# Single edits to a minibinder against a DUF7344 domain-containing protein

The starting design is a helical minibinder of 88 residues, and modelling leaves it without a settled position on its target, a DUF7344 domain-containing protein from Haloarculaceae. All structures and outcomes here reflect a computed view of the interface, not laboratory measurements.

Target sequence: MVELDRVYRALAAEERRLALACLDHHRQLTLPDLAELVVERQYDTGVAALSGEQLRDTYFRLYHTHIPLLEECGLVQYSQEDDLVAATDRLQTALDSVEENVERLRAFPTDSIGE

Starting binder sequence: MSRAKEDLVMFSNFIIKRTKKEEGIDEAVYKHIIDGLEELRGGFRAAKDNGDIQVTVKKAEVLHVYAEKKKLKLIAEQIALLIDLGRQ

Each design makes one edit to the reference, the best binder up to that point, and is compared with it.

## K17R

Binding after K17R is predicted to be better than that of the starting design. With arginine replacing lysine in helix 1, the binder takes up a defined position, with its Arg17 against target Thr30 and Pro32. The broad, flat guanidinium group may offer this patch a better packing surface, although the uncertain starting pose prevents a direct comparison of contacts. The edit is carried forward.

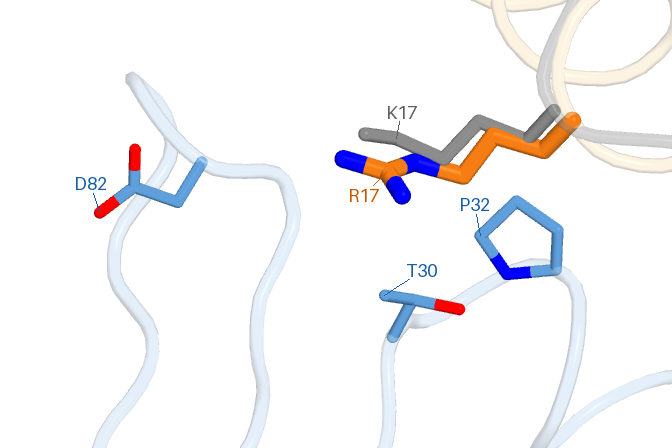
K17R with target Thr30, Pro32 and Asp82, showing the old side chain in gray, the new one in orange and target residues in blue. In every panel, a dashed line is a polar contact in that particular model; only those that persist from model to model count as bonds in the text.

## Y30R

With Y30R, binding is expected to increase relative to the reference. This position lies in binder helix 2, where neither tyrosine nor arginine keeps a consistent contact with the target. The contacts therefore do not explain the gain, which might arise from a change in the binder's fold or overall charge. Arg30 is retained.

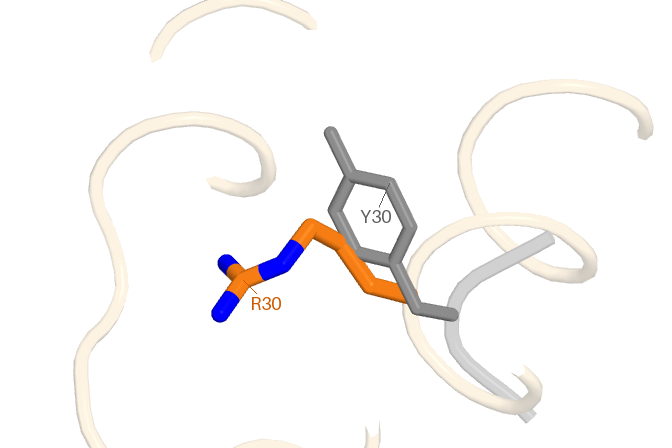
Y30R, with no target residue near enough to be drawn.

## K20E

Against the reference, the K20E design wins on predicted affinity by a wide margin. The edit reverses a charge in binder helix 1, yet neither Lys20 nor Glu20 steadily engages the target. An indirect effect is possible, such as reduced repulsion in a stretch rich in lysine and arginine, but the contacts give no explanation. This design becomes the reference.

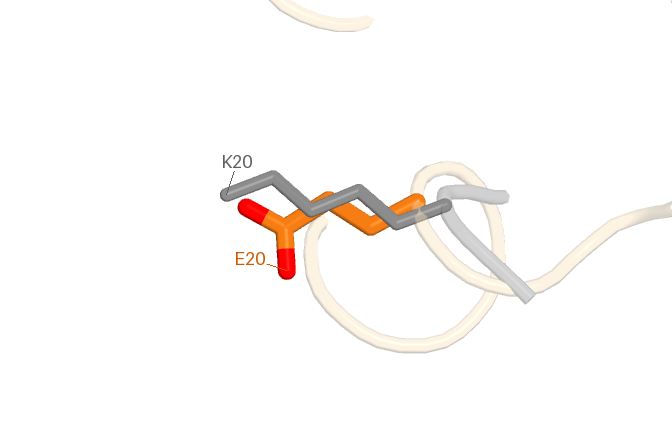
K20E, shown without target residues because none lies close by.

## D7T

The modelled affinity of the D7T design is far lower than that of the reference. Binder Asp7, in helix 1, rests against target Phe60 and forms a hydrogen bond with target His64. With threonine, the binder can no longer be placed reliably. Threonine branches close to the backbone, so it may both fall short of the histidine and sit poorly in the helix. Asp7 stays.

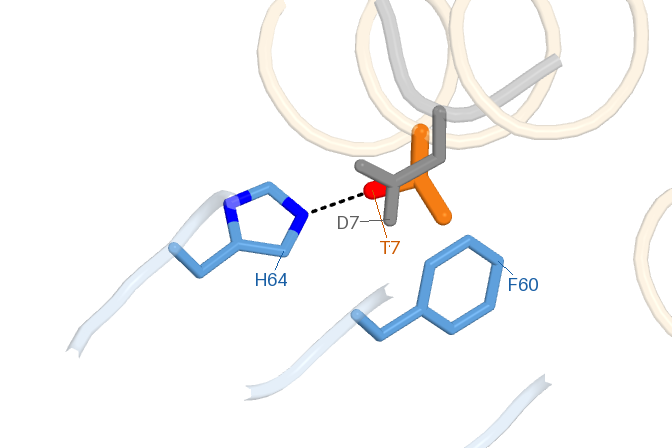
D7T beside target Phe60 and His64.

## R3Y

Predicted binding after R3Y is worse than that of the reference. Binder Arg3, near the start of helix 1, lies against target His64, whereas Tyr3 finds no lasting partner. The lost contact need not be the cause, since a large, mostly nonpolar ring may itself be ill suited to this end of the helix. The edit is dropped.

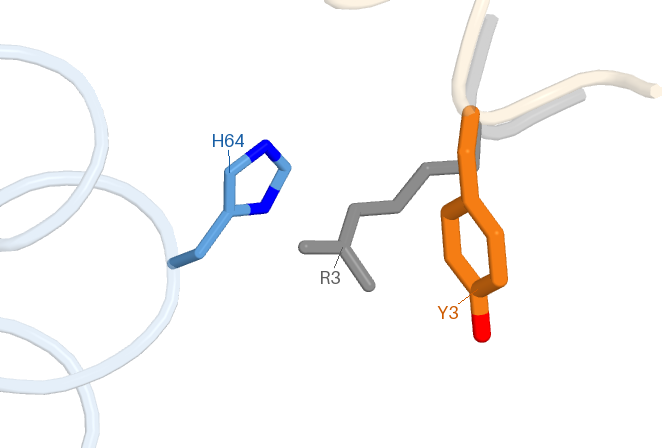
R3Y with target His64.

## R17Y

With R17Y, binding is expected to fall sharply relative to the reference. In the reference, binder Arg17 touches target Pro32 and forms a salt bridge with target Asp33. Tyrosine meets both residues and hydrogen-bonds to Asp33, but it has no charge to pair with the carboxylate. Elsewhere in helix 1, binder Met10 loses a backbone hydrogen bond to target Tyr59 and its contact with target Asp83. The missing salt bridge plausibly accounts for much of the decline, and Arg17 is kept.

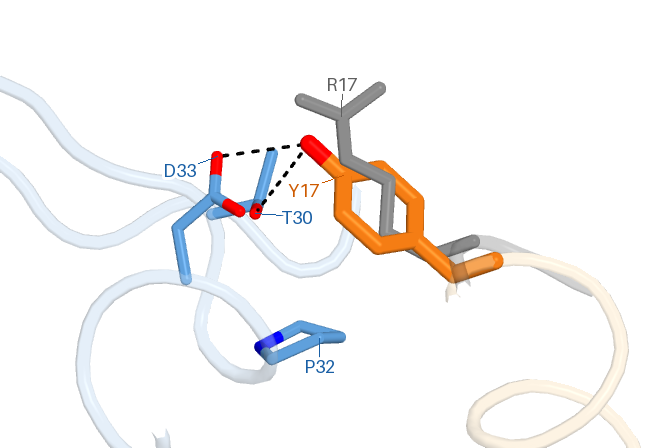
R17Y near target Thr30, Pro32 and Asp33.

## L81F

Against the reference, the L81F design loses heavily on predicted affinity. Binder Leu81, in helix 4, fits against Gly52, Glu53 and Arg56 along a target helix. With phenylalanine there, the complex has no dependable arrangement. A glycine lets a neighbouring helix approach closely, so the space may suit leucine while excluding a larger, rigid ring. Leu81 remains.

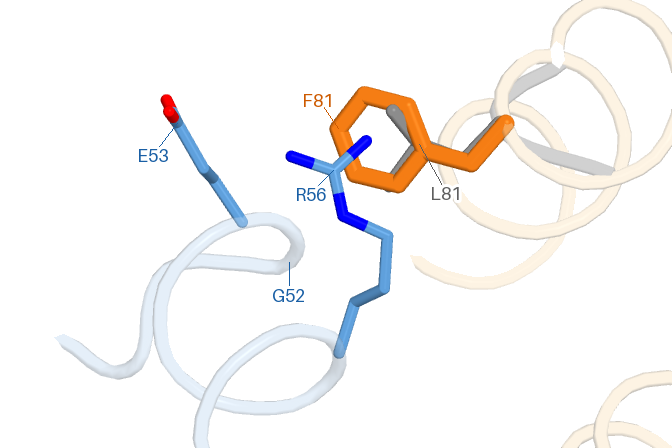
L81F with target Gly52, Glu53 and Arg56.

## L85M

The L85M design has a higher computed affinity than the reference. Both leucine and methionine at this helix 4 position contact target Phe60, while binder Leu81 loses its contact with target Arg56 after the edit. Since no new partner appears, any explanation is tentative, but the flexible, sulfur-containing chain may fit the aromatic ring more closely. Met85 is carried forward.

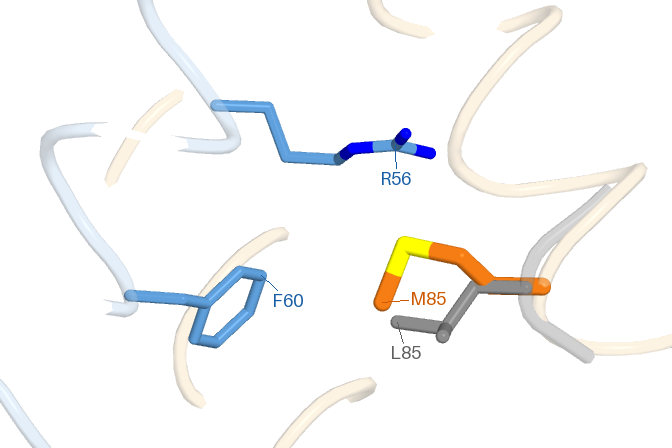
L85M beside target Arg56 and Phe60.

## F11I

Binding after F11I is predicted to be much worse than that of the reference. Binder Phe11 extends from helix 1 to target Arg56 and Phe60, and replacing it with isoleucine leaves the binder's placement uncertain. An aromatic ring is a good partner for both arginine and another ring. Isoleucine is also hydrophobic, so the result suggests that size and flat shape matter here. The edit is discarded.

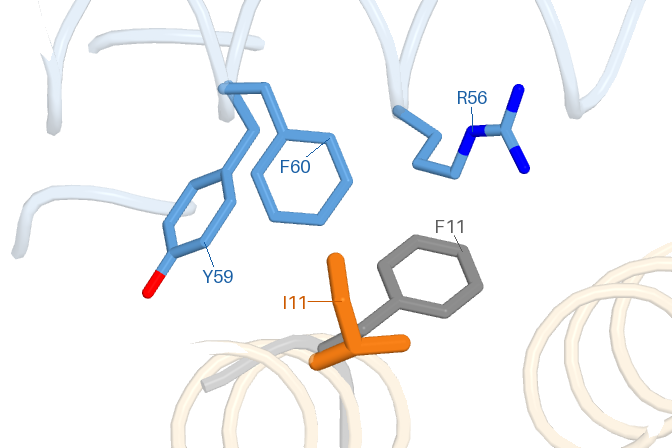
F11I with target Arg56, Tyr59 and Phe60.

## L74H

With L74H, binding is expected to stay about level with the reference. Binder Leu74, in helix 4, touches target Leu55, whereas the more polar histidine holds no regular contact. Binder Arg18 now reaches that same target leucine, which may offset the loss, or the original contact may simply contribute little. The reference keeps Leu74.

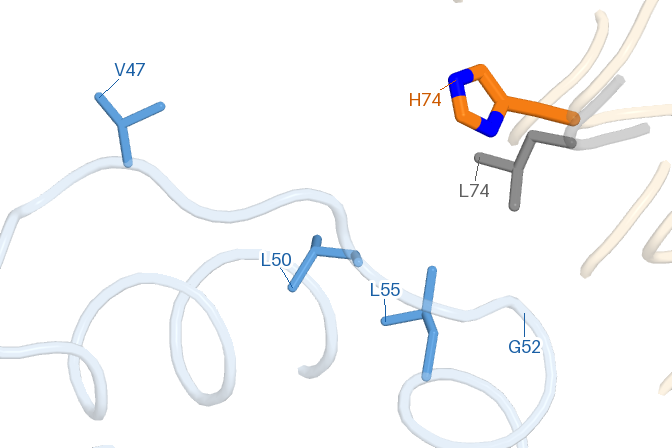
L74H near target Val47, Leu50, Gly52 and Leu55.

## L74F

Against the reference, the L74F design roughly ties on predicted affinity. Phenylalanine preserves the contact with target Leu55 and also reaches target Gly52, while binder Leu81 parts from target Glu53. Taken with the histidine result, this suggests a tolerant position where neither adding nor removing contact makes much difference. The edit is not adopted.

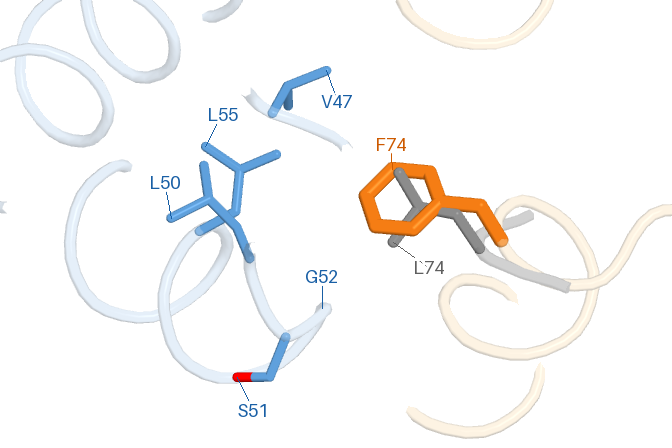
L74F with target Val47, Leu50, Ser51, Gly52 and Leu55.

## E6R

The modelled affinity of the E6R design is higher than that of the reference. Binder Glu6, in helix 1, lies against target Tyr63 and hydrogen-bonds to it, and Arg6 keeps the packing without the bond. In helix 4, binder Glu77 gains a contact with target Ser51, and binder Leu81 regains target Arg56. Meanwhile, binder Arg3 loses a hydrogen bond to target His64, and binder Met10 loses its backbone hydrogen bond to target Tyr59.

The improvement thus comes despite lost hydrogen bonds. Attraction between the positive side chain and the tyrosine ring, or better seating of helix 4, could account for it. Arg6 joins the reference.

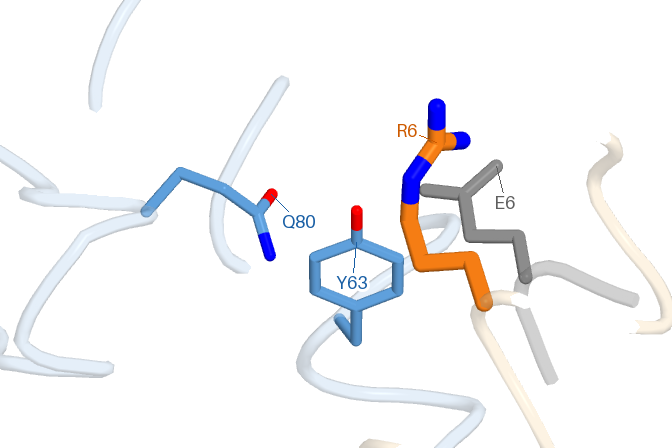
E6R beside target Tyr63 and Gln80.

## R18E

Predicted binding after R18E is worse than that of the reference. Binder Arg18, in helix 1, forms a salt bridge with target Glu36 and leans on target Val47. Glutamate instead puts a negative charge close to Glu36. The salt bridge from binder Arg17 to target Asp33 also disappears, as does the contact from binder Glu77 to target Ser51. Repulsion from this acidic patch is the likely cause, and Arg18 stays.

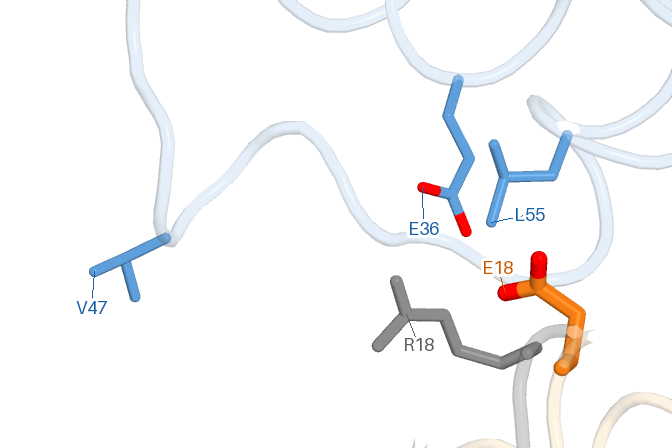
R18E with target Glu36, Val47 and Leu55.

## D7N

With D7N, binding is expected to remain close to that of the reference. Binder Asn7 reproduces aspartate's contact with target Phe60 and its hydrogen bond to target His64, and binder Met10 recovers its backbone hydrogen bond to target Tyr59. Asparagine is neutral but shaped much like aspartate. Set beside D7T, this implies that geometry and hydrogen bonding matter more here than charge. The reference retains Asp7.

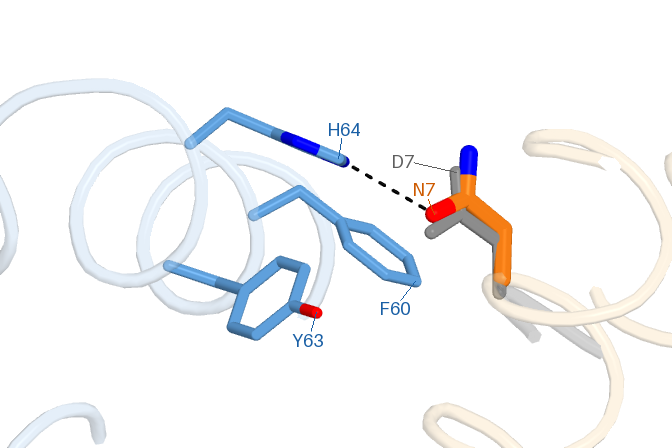
D7N near target Phe60, Tyr63 and His64.

## M10P

Against the reference, the M10P design loses on predicted affinity by a large margin. Binder Met10 lies against target Tyr59 and Tyr63. Proline still touches Tyr63, but its link to Tyr59 is now a backbone hydrogen bond. Elsewhere, binder Arg3 leaves target His64, binder Arg17 loses its salt bridge to target Asp33, and binder Arg18 replaces binder Leu74 against target Leu55. Proline lacks the amide hydrogen that a helix relies on, so distortion of helix 1 could explain such widespread changes. Met10 is kept.

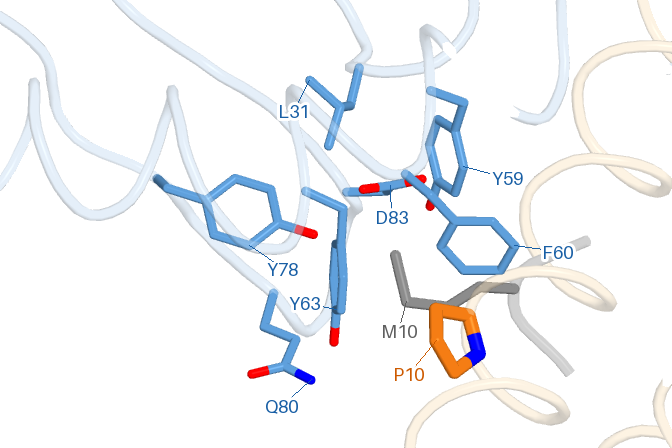
M10P with surrounding target residues, including Tyr59, Phe60, Tyr63 and Asp83.

## F14L

The computed affinity of the F14L design is about the same as that of the reference. Binder Phe14, in helix 1, meets target Pro32, Leu55 and Tyr59, and the smaller leucine keeps Pro32 and Tyr59. Binder Met10 gains a backbone hydrogen bond to target Tyr59, while binder Leu81 loses touch with target Arg56. A medium-sized hydrophobic side chain appears sufficient for this patch. With no clear gain, Phe14 remains.

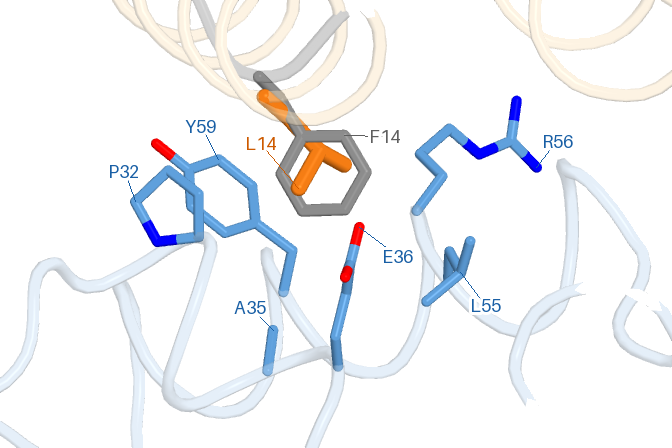
F14L with nearby target residues, including Pro32, Leu55 and Tyr59.

## R3H

Binding after R3H is predicted to be on par with that of the reference. Binder His3 gives up arginine's contact with target His64. Binder Met10 gains a contact with target Phe60, and binder Leu81 loses its contact with target Arg56. Histidine and tyrosine both forfeit the His64 contact, yet only tyrosine fares worse, albeit against an earlier reference, so that contact does not seem essential. Arg3 is left in place.

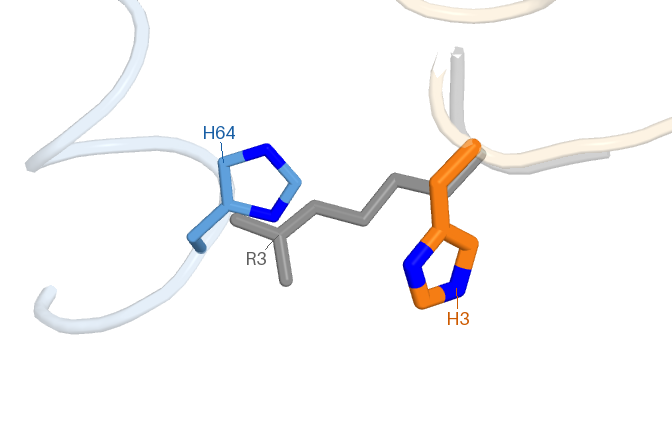
R3H beside target His64.

## The final design

The best design overall combines E6R, K17R, K20E, Y30R and L85M. It is predicted to bind far better than the starting design, and its interface is modelled with confidence.

Final binder sequence: MSRAKRDLVMFSNFIIRRTEKEEGIDEAVRKHIIDGLEELRGGFRAAKDNGDIQVTVKKAEVLHVYAEKKKLKLIAEQIALLIDMGRQ

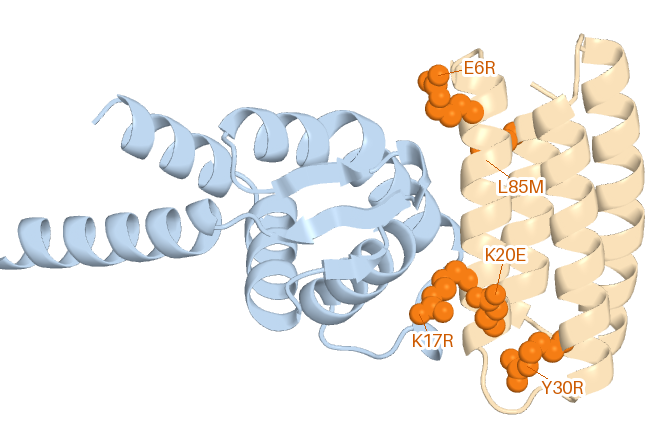
The whole final complex, with the target in pale blue, the binder in pale orange and the side chains that differ from the start as orange spheres.

## What this target wants from a binder

The predictions favor a binder whose helices 1 and 4 cover the target surface around Leu55, Tyr59, Phe60 and Tyr63 with hydrophobic side chains of suitable shape. On the binder, this means an aromatic ring at position 11 against target Arg56 and Phe60, methionine at 10 against the target tyrosines, leucine at 81 beside target Gly52, and methionine at 85 against target Phe60. Binder position 14 accepts phenylalanine or leucine, and position 74 accepts leucine, histidine or phenylalanine.

Around that core, the predictions favor positive charge facing target Asp33 and Glu36. Binder Arg17 and Arg18 supply it, together with the untested Lys21, which forms salt bridges with both acids. Toward the start of helix 1, they favor arginine at binder position 6 beside target Tyr63, and aspartate or asparagine at 7 to hydrogen-bond with target His64. Binder Glu20 and Arg30 are also preferred, although neither holds a steady contact with the target.

The binder substitutions to avoid, on these predictions, are tyrosine at 3 or 17, threonine at 7, proline at 10, isoleucine at 11, a negative charge at 18 and a bulky ring at 81.